Q: The target is the transcription termination/antitermination protein NusG from Actinomycetes.

Target sequence: MSVLPGDWYVIHSYAGYENRVKSNLETRITSLNMEEYIFQIEVPMEEVVEVKANAQKKVVKRVRIPGYVLVRMDLTDASWGAVRHTPGVTGFVGHTHSPVPLTISEVISMLAPTFEPAPGATGAAAGGAAPARPIEVDFTVGESITVTDGPFEGMPASISEIQPESGKLKVLVSIFGRDTPVELAFGQVAKI

Starting minibinder: SLYEIEKLTRILIGLMREYRFNFELFRDNPGNRYIRREARESMISLLETMVPIIEMLIEAIEQQ

Predicted structure:
């Protein structure tokens, strides 16, 4: 077989529970004999340099995308149930009972290793990789939204373009009567 | 008004902080073409957003 079986899916977990969910799911796969359906579980990680209160620098690993766990699996009612009912899992990303698998480019983007962590670099304010969201687009062009994060936090805007493959929105933020085009991630907005 | 100048200045500072972070990712990851591509695209998008903000700020200052 020249191609690995299964598709990649994203599951939600409580933030901070990602590695716990991975461990719980590995245990359930064995106890439920799901090895033929659930093949791989990954929590995207990154390395960052943290400056401690005593000015000491430390390299730490942290979850790259809080609340998200990747699973390579064949989706059946049984395998869906095994994953969904794992302690700490809140659901699949996408349609509740018909999750949409990630594309290869989305998987590469979420799991791609960093080549070299820079000294003093932080990932906390990165405008880098947004969480990979399966294509579930609840937004409509022309819809009113509020910006919830970033320099435009708290400002009303309207959606001008949706880019579902990249998880981005182009919005028009009204600033003193002037519409300003701004690019935001899906997670930086909320529906009014 | 001074209120407009203050708000636009705060927005511009926030945009510059995001730009600097992406520039540092771009500079500090020379062997990682996925990070460099994303950082470069973000830098360009942030600069494009800053242009109208800077224009509004200039106009607001001139009205003082």

Every structure and outcome here is computed, and none has been confirmed by experiment.

What does Leu46Arg do in the binder's second helix?

A: It gives a predicted gain and becomes the running best. Neither leucine nor arginine keeps a steady hold on the target here, so although the binder settles a little differently, the contacts leave the gain unexplained.

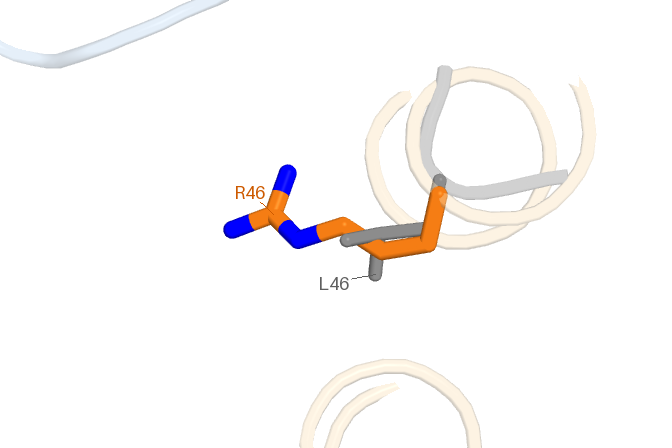
Leu46Arg, with the old side chain gray and the new one orange; target residues are blue in these close-ups, but none is near enough to appear here. Each close-up shows one of several predicted models, with close polar atoms joined by dashes; a bond that most other predictions lack is treated as absent in the text.

Q: And Met56Tyr, farther along that helix?

A: This candidate is predicted to bind better, and the tyrosine is kept. Methionine lay against the target's Ile175 and Arg178. Tyrosine rests on Arg178 and Thr180 and hydrogen-bonds to the latter. A broad ring with a hydroxyl plausibly suits this partly polar patch.

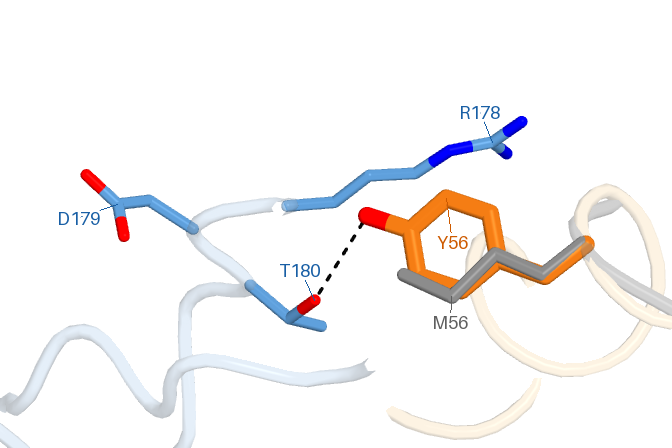
Met56Tyr beside the target's Arg178, Asp179 and Thr180.

Q: What about Tyr56Val?

A: The predicted loss is large, and tyrosine stays. The binder can no longer be placed reliably, so valine's contacts are unknown. Short and lacking a hydroxyl, it probably cannot span the target's Arg178 and Thr180 or replace the hydrogen bond.

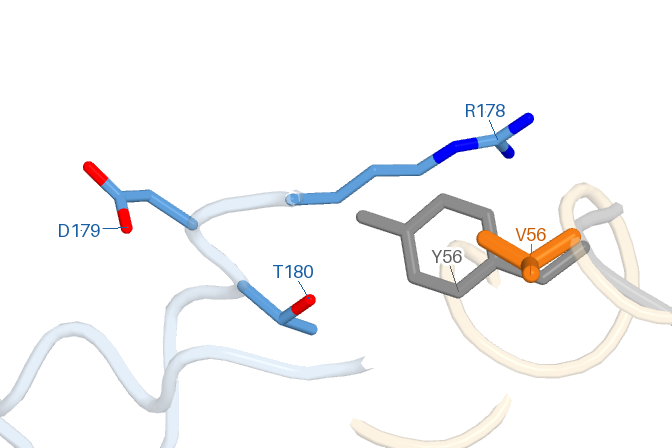
Tyr56Val laid onto the earlier pose, near the target's Arg178, Asp179 and Thr180.

Q: How does Lys7Thr/Leu8Val/Leu15Phe fare in the first helix?

A: It is far inferior by the score and is dropped. Lys7 touched the target's Met155 and Phe176, Leu8 touched Phe176, and Leu15 covered Pro151 and Phe152. No dependable arrangement emerges for the candidate. Shortening two side chains and enlarging another may spoil the fit to this hydrophobic surface, but none can be blamed individually.

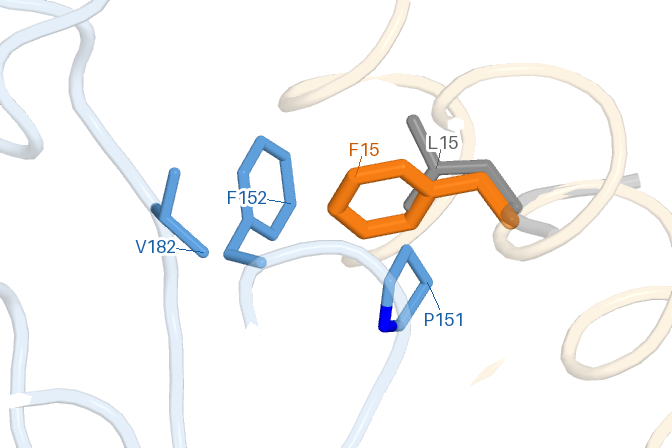
Leu15Phe laid onto the earlier pose, near the target's Pro151, Phe152 and Val182.

Q: What happens with Glu18Lys, also in the first helix?

A: It is predicted to bind worse, so glutamate remains. Both side chains lean on the target's Pro151, though the binder moves. The reversed charge may matter, but that shared contact does not account for the loss.

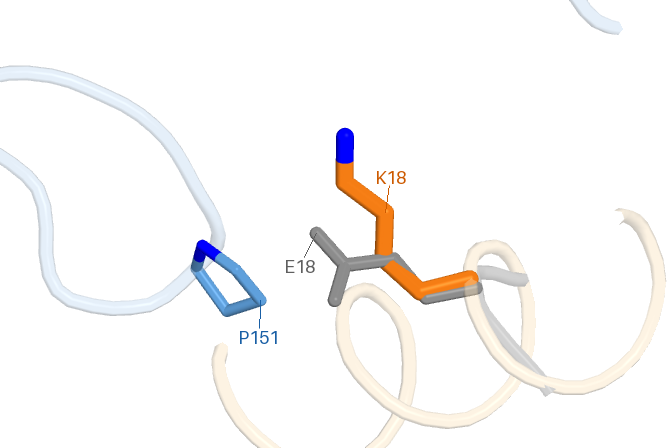
Glu18Lys next to the target's Pro151.

Q: And Leu8Ile?

A: A predicted loss, and leucine is retained. Leucine sat against the target's Phe176, whereas isoleucine only grazes Ile175. As the binder repositions, its Ile53 reaches the target's Ile175 and Thr180, and its Tyr56 meets Ile175. However, the binder's Pro52 and Tyr56 both leave Thr180, breaking the hydrogen bond. Branching closer to the backbone seems enough to disturb the seating of both helices.

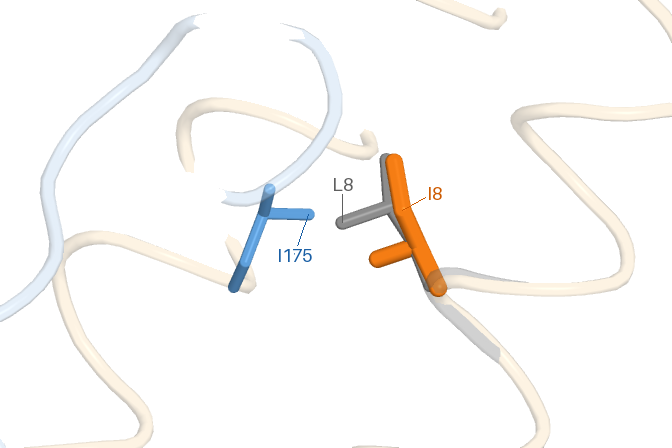
Leu8Ile near the target's Ile175.

Q: What does Pro52Asp do in the second helix?

A: It is superior by the score and becomes the running best. Aspartate touches the target's Thr180, as proline did. The new contacts lie elsewhere: the binder's Arg46 forms a salt bridge with the target's Glu183, and its Thr49 hydrogen-bonds to the backbone of the target's Pro181. Proline interrupts helical hydrogen bonding, so removing it may let this helix align better.

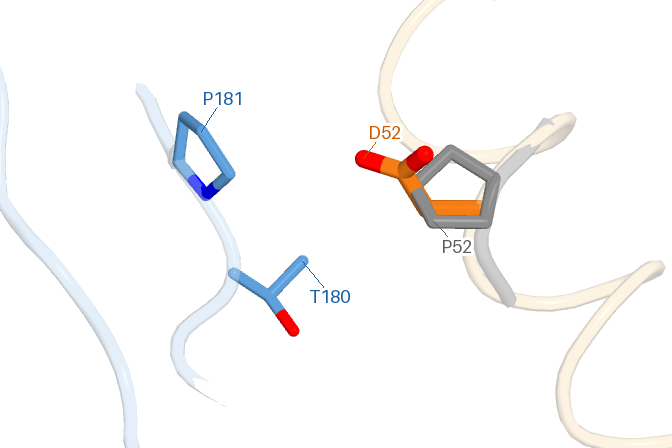
Pro52Asp with the target's Thr180 and Pro181.

Q: How about Lys7Leu?

A: The result is a predicted loss, leaving lysine in the running best. In this background lysine touches the target's Phe176, while leucine reaches both Phe176 and Met155 as the binder adjusts. That looks like a reasonable hydrophobic match, so the contacts offer no explanation.

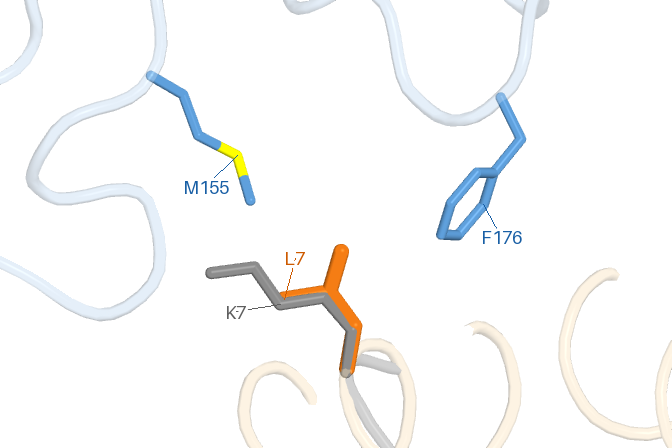
Lys7Leu beside the target's Met155 and Phe176.

Q: What comes of Thr9Ile/Arg33Tyr/Ser45Ala?

A: Together they are predicted to bind better, and all three carry forward. Position 9 in the first helix and position 33 in the second have no steady target contact before or after. Ala45 still sits against the target's Glu183 but gives up serine's hydrogen bond, while the binder's Ser42 gains one to the target's Lys168. Alanine's preference for helices might help, though no single substitution can be credited.

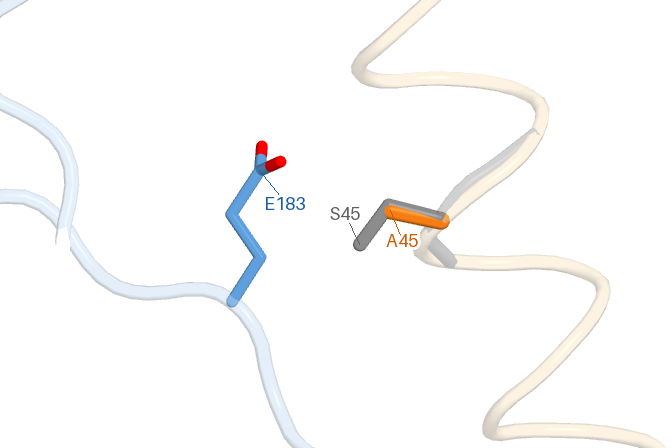
Ser45Ala next to the target's Glu183.

Q: And Leu8Ser/Asp28Glu/Tyr56Ile?

A: This brings a large predicted loss, and none is kept. Ser8 merely brushes the target's Ile175 and Phe176, where leucine sat firmly on Phe176. Glu28, in the first helix, finds the target's Tyr68, a contact aspartate lacked. Ile56 keeps Ile175 and Arg178 and adds Phe176, but loses Thr180 and its hydrogen bond.

The binder also moves. Its Ile5, Ile35 and Ile53 pick up the target's Phe176, Arg64 and Phe152, respectively, while its Tyr3 and Lys7 leave Phe176 and its Glu4 loses a salt bridge to Arg178. Earlier results make positions 8 and 56 the likely culprits, without separating their shares.

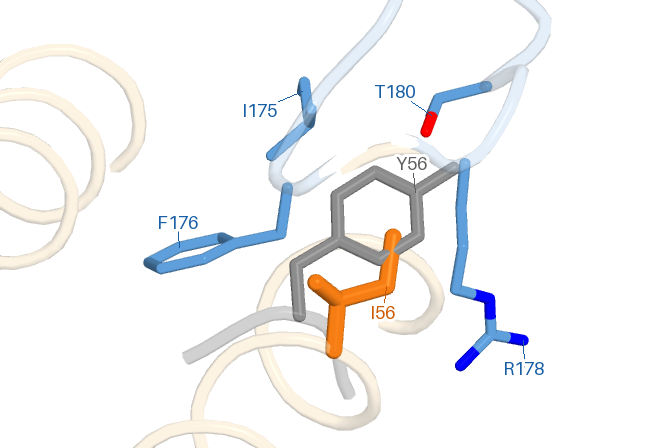
Tyr56Ile among the target's Ile175, Phe176, Arg178 and Thr180.

Q: What does Glu4Leu do near the start of the first helix?

A: It is inferior by the score, so glutamate stays. Both residues touch the target's Phe176, but only glutamate also forms a salt bridge with the target's Arg178. Giving up that charge pairing is a plausible cost.

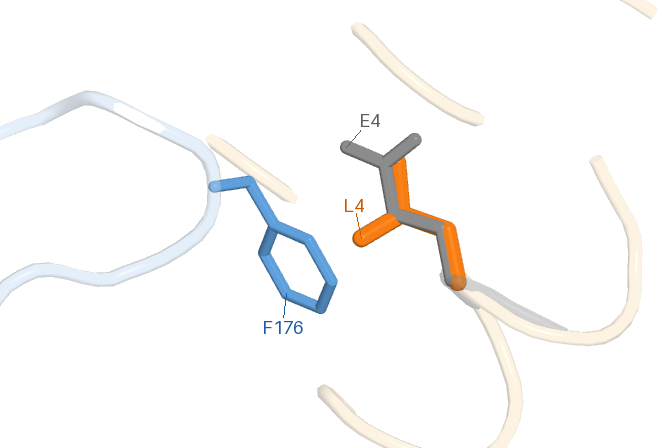
Glu4Leu beside the target's Phe176.

Q: How does Leu2Glu/Lys7Leu/Ile35Leu/Glu41Asp fare?

A: The combination yields a predicted gain and takes over as the running best. Position 2 stays clear of the target. Leu7 again adds the target's Met155 to its Phe176 contact. In the second helix, Leu35 meets the target's Ile65 where isoleucine had no steady partner, and Asp41 drops glutamate's faint contact with the target's Lys168. The binder's Glu4 loses its salt bridge, so that pairing is apparently dispensable here.

The added hydrophobic contacts may help, but Lys7Leu alone was a predicted loss in an earlier background, and the credit belongs to the set.

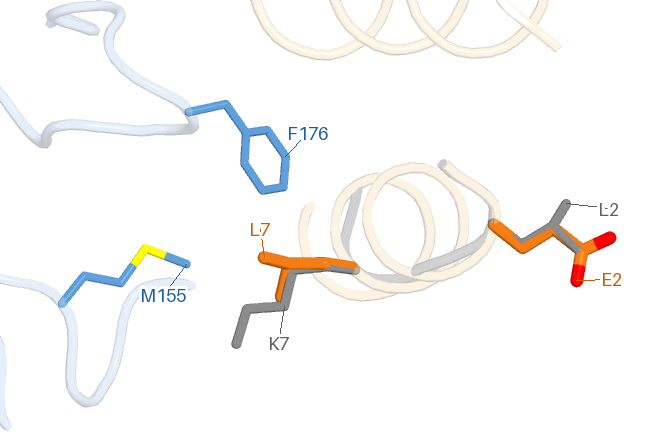
Lys7Leu and Leu2Glu, with the target's Met155 and Phe176.

Q: What about Ser42Thr in the second helix?

A: It is predicted to bind worse, and serine is kept. Each only skims the target's Lys168 and Glu183, so the contacts say little. Threonine is generally less comfortable in a helix, which could contribute to the altered seating.

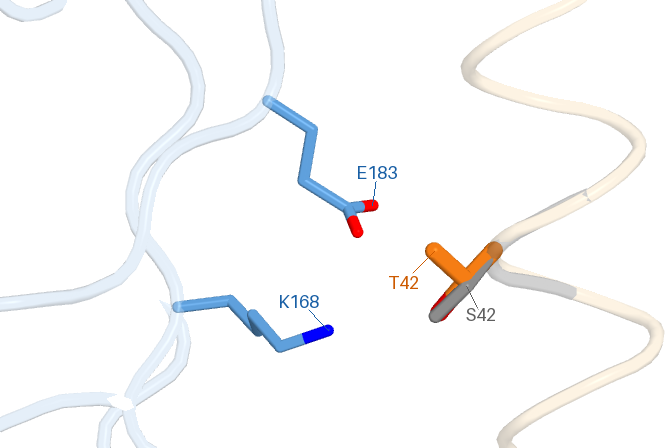
Ser42Thr near the target's Lys168 and Glu183.

Q: And Glu18Leu?

A: By the score it is far inferior, and glutamate stays. Its contact with the target's Pro151 gives way to a complex too uncertain to interpret. Since lysine also fared worse here, the position may favor an acidic side chain, although no charged partner is evident.

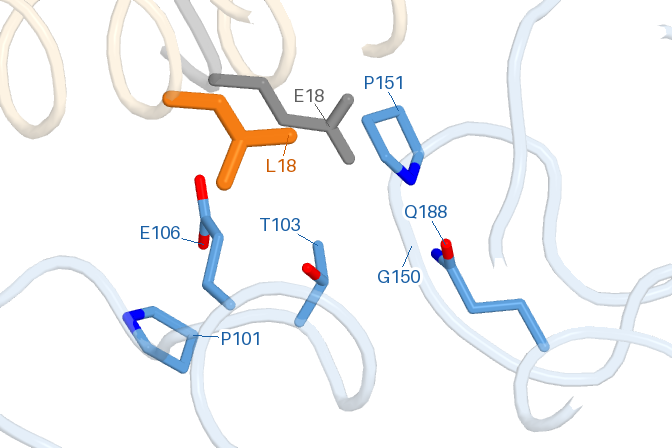
Glu18Leu with the target's Pro101, Thr103, Glu106, Gly150, Pro151 and Gln188.

Q: What does Arg46His do?

A: It produces a predicted loss, so arginine remains. Arginine's salt bridge with the target's Glu183 becomes a glancing contact, probably because histidine is shorter and mostly uncharged. The binder's Ser42 gains a hydrogen bond to Glu183, but its Leu35 comes away from the target's Ile65.

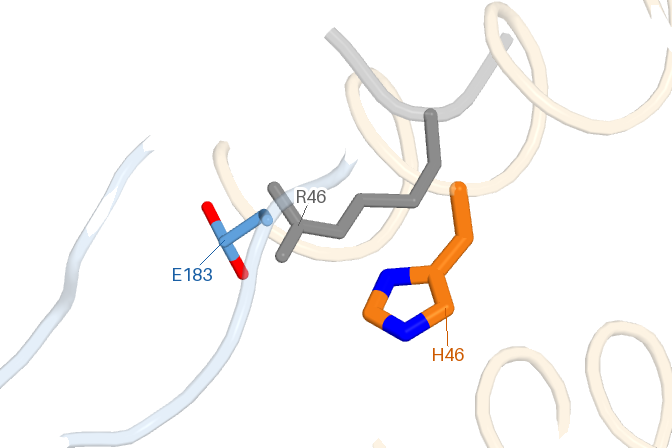
Arg46His near the target's Glu183.

Q: How does Glu59Trp fare toward the end of the second helix?

A: It is predicted to bind much worse and is set aside. Glutamate formed a salt bridge with the target's Arg178, which tryptophan hardly reaches. The binder's Tyr56 trades its hydrogen bond to the target's Thr180 for one to the Ile175 backbone and touches Phe176. Meanwhile the binder's Leu8 leaves Phe176 and its Asp52 leaves Thr180. Replacing a charge with a bulky ring appears to unsettle this whole end of the interface.

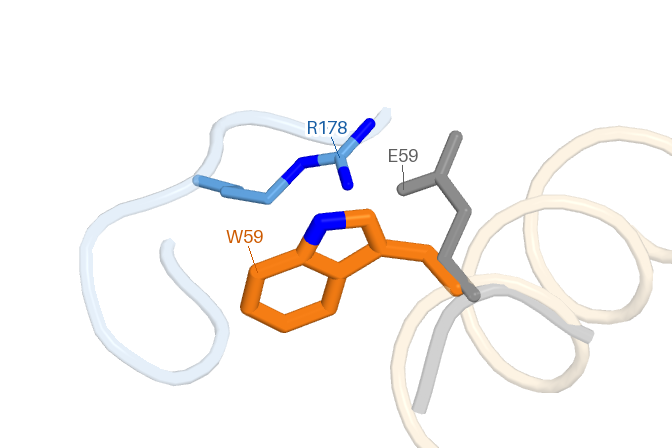
Glu59Trp beside the target's Arg178.

Q: Which design is best overall?

A: The one carrying Leu2Glu/Lys7Leu/Thr9Ile/Arg33Tyr/Ile35Leu/Glu41Asp/Ser45Ala/Leu46Arg/Pro52Asp/Met56Tyr. It is far superior to the start by the score, and its interface is predicted with confidence.

Final sequence: SEYEIELLIRILIGLMREYRFNFELFRDNPGNYYLRREARDSMIARLETMVDIIEYLIEAIEQQ

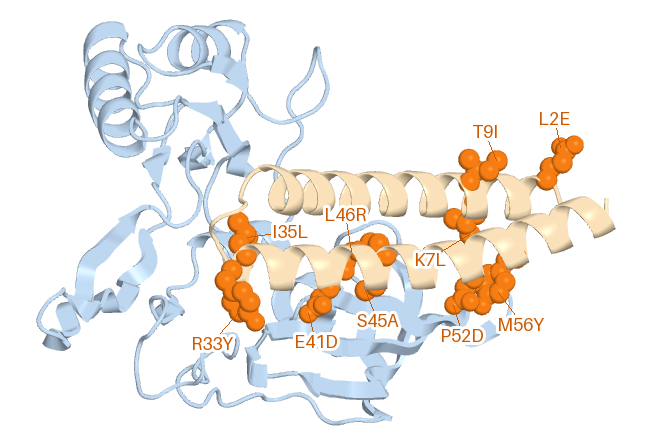
The whole final complex, with the target pale blue, the binder pale orange and the side chains that differ from the start as orange spheres.

Q: What does this target want from a binder?

A: The predictions favor a first helix that lays Leu7, Leu8, Ile11 and Leu15 across the target's hydrophobic Pro151, Phe152, Met155 and Phe176. Shape matters at position 8, where even isoleucine is a predicted loss, and Leu7 is supported only in combination. Glutamate is preferred at binder positions 4 and 18.

On the second helix they favor matched polar chemistry: Arg46 opposite the target's Glu183, Glu59 opposite Arg178, Tyr56 hydrogen-bonded to Thr180, and Thr49 to the Pro181 backbone. Aspartate is preferred to proline at position 52.

The modelled interface also extends to the binder's Phe21 against the target's Leu102 and Glu106, Leu25 and Asp28 against Tyr68, and Leu35 against Ile65, though none of these is tested alone.

The predictions argue against small branched residues at position 56, leucine or lysine at 18, threonine at 42, and giving up the salt bridges at 46 and 59. An extra hydrophobic contact does not by itself ensure a predicted gain.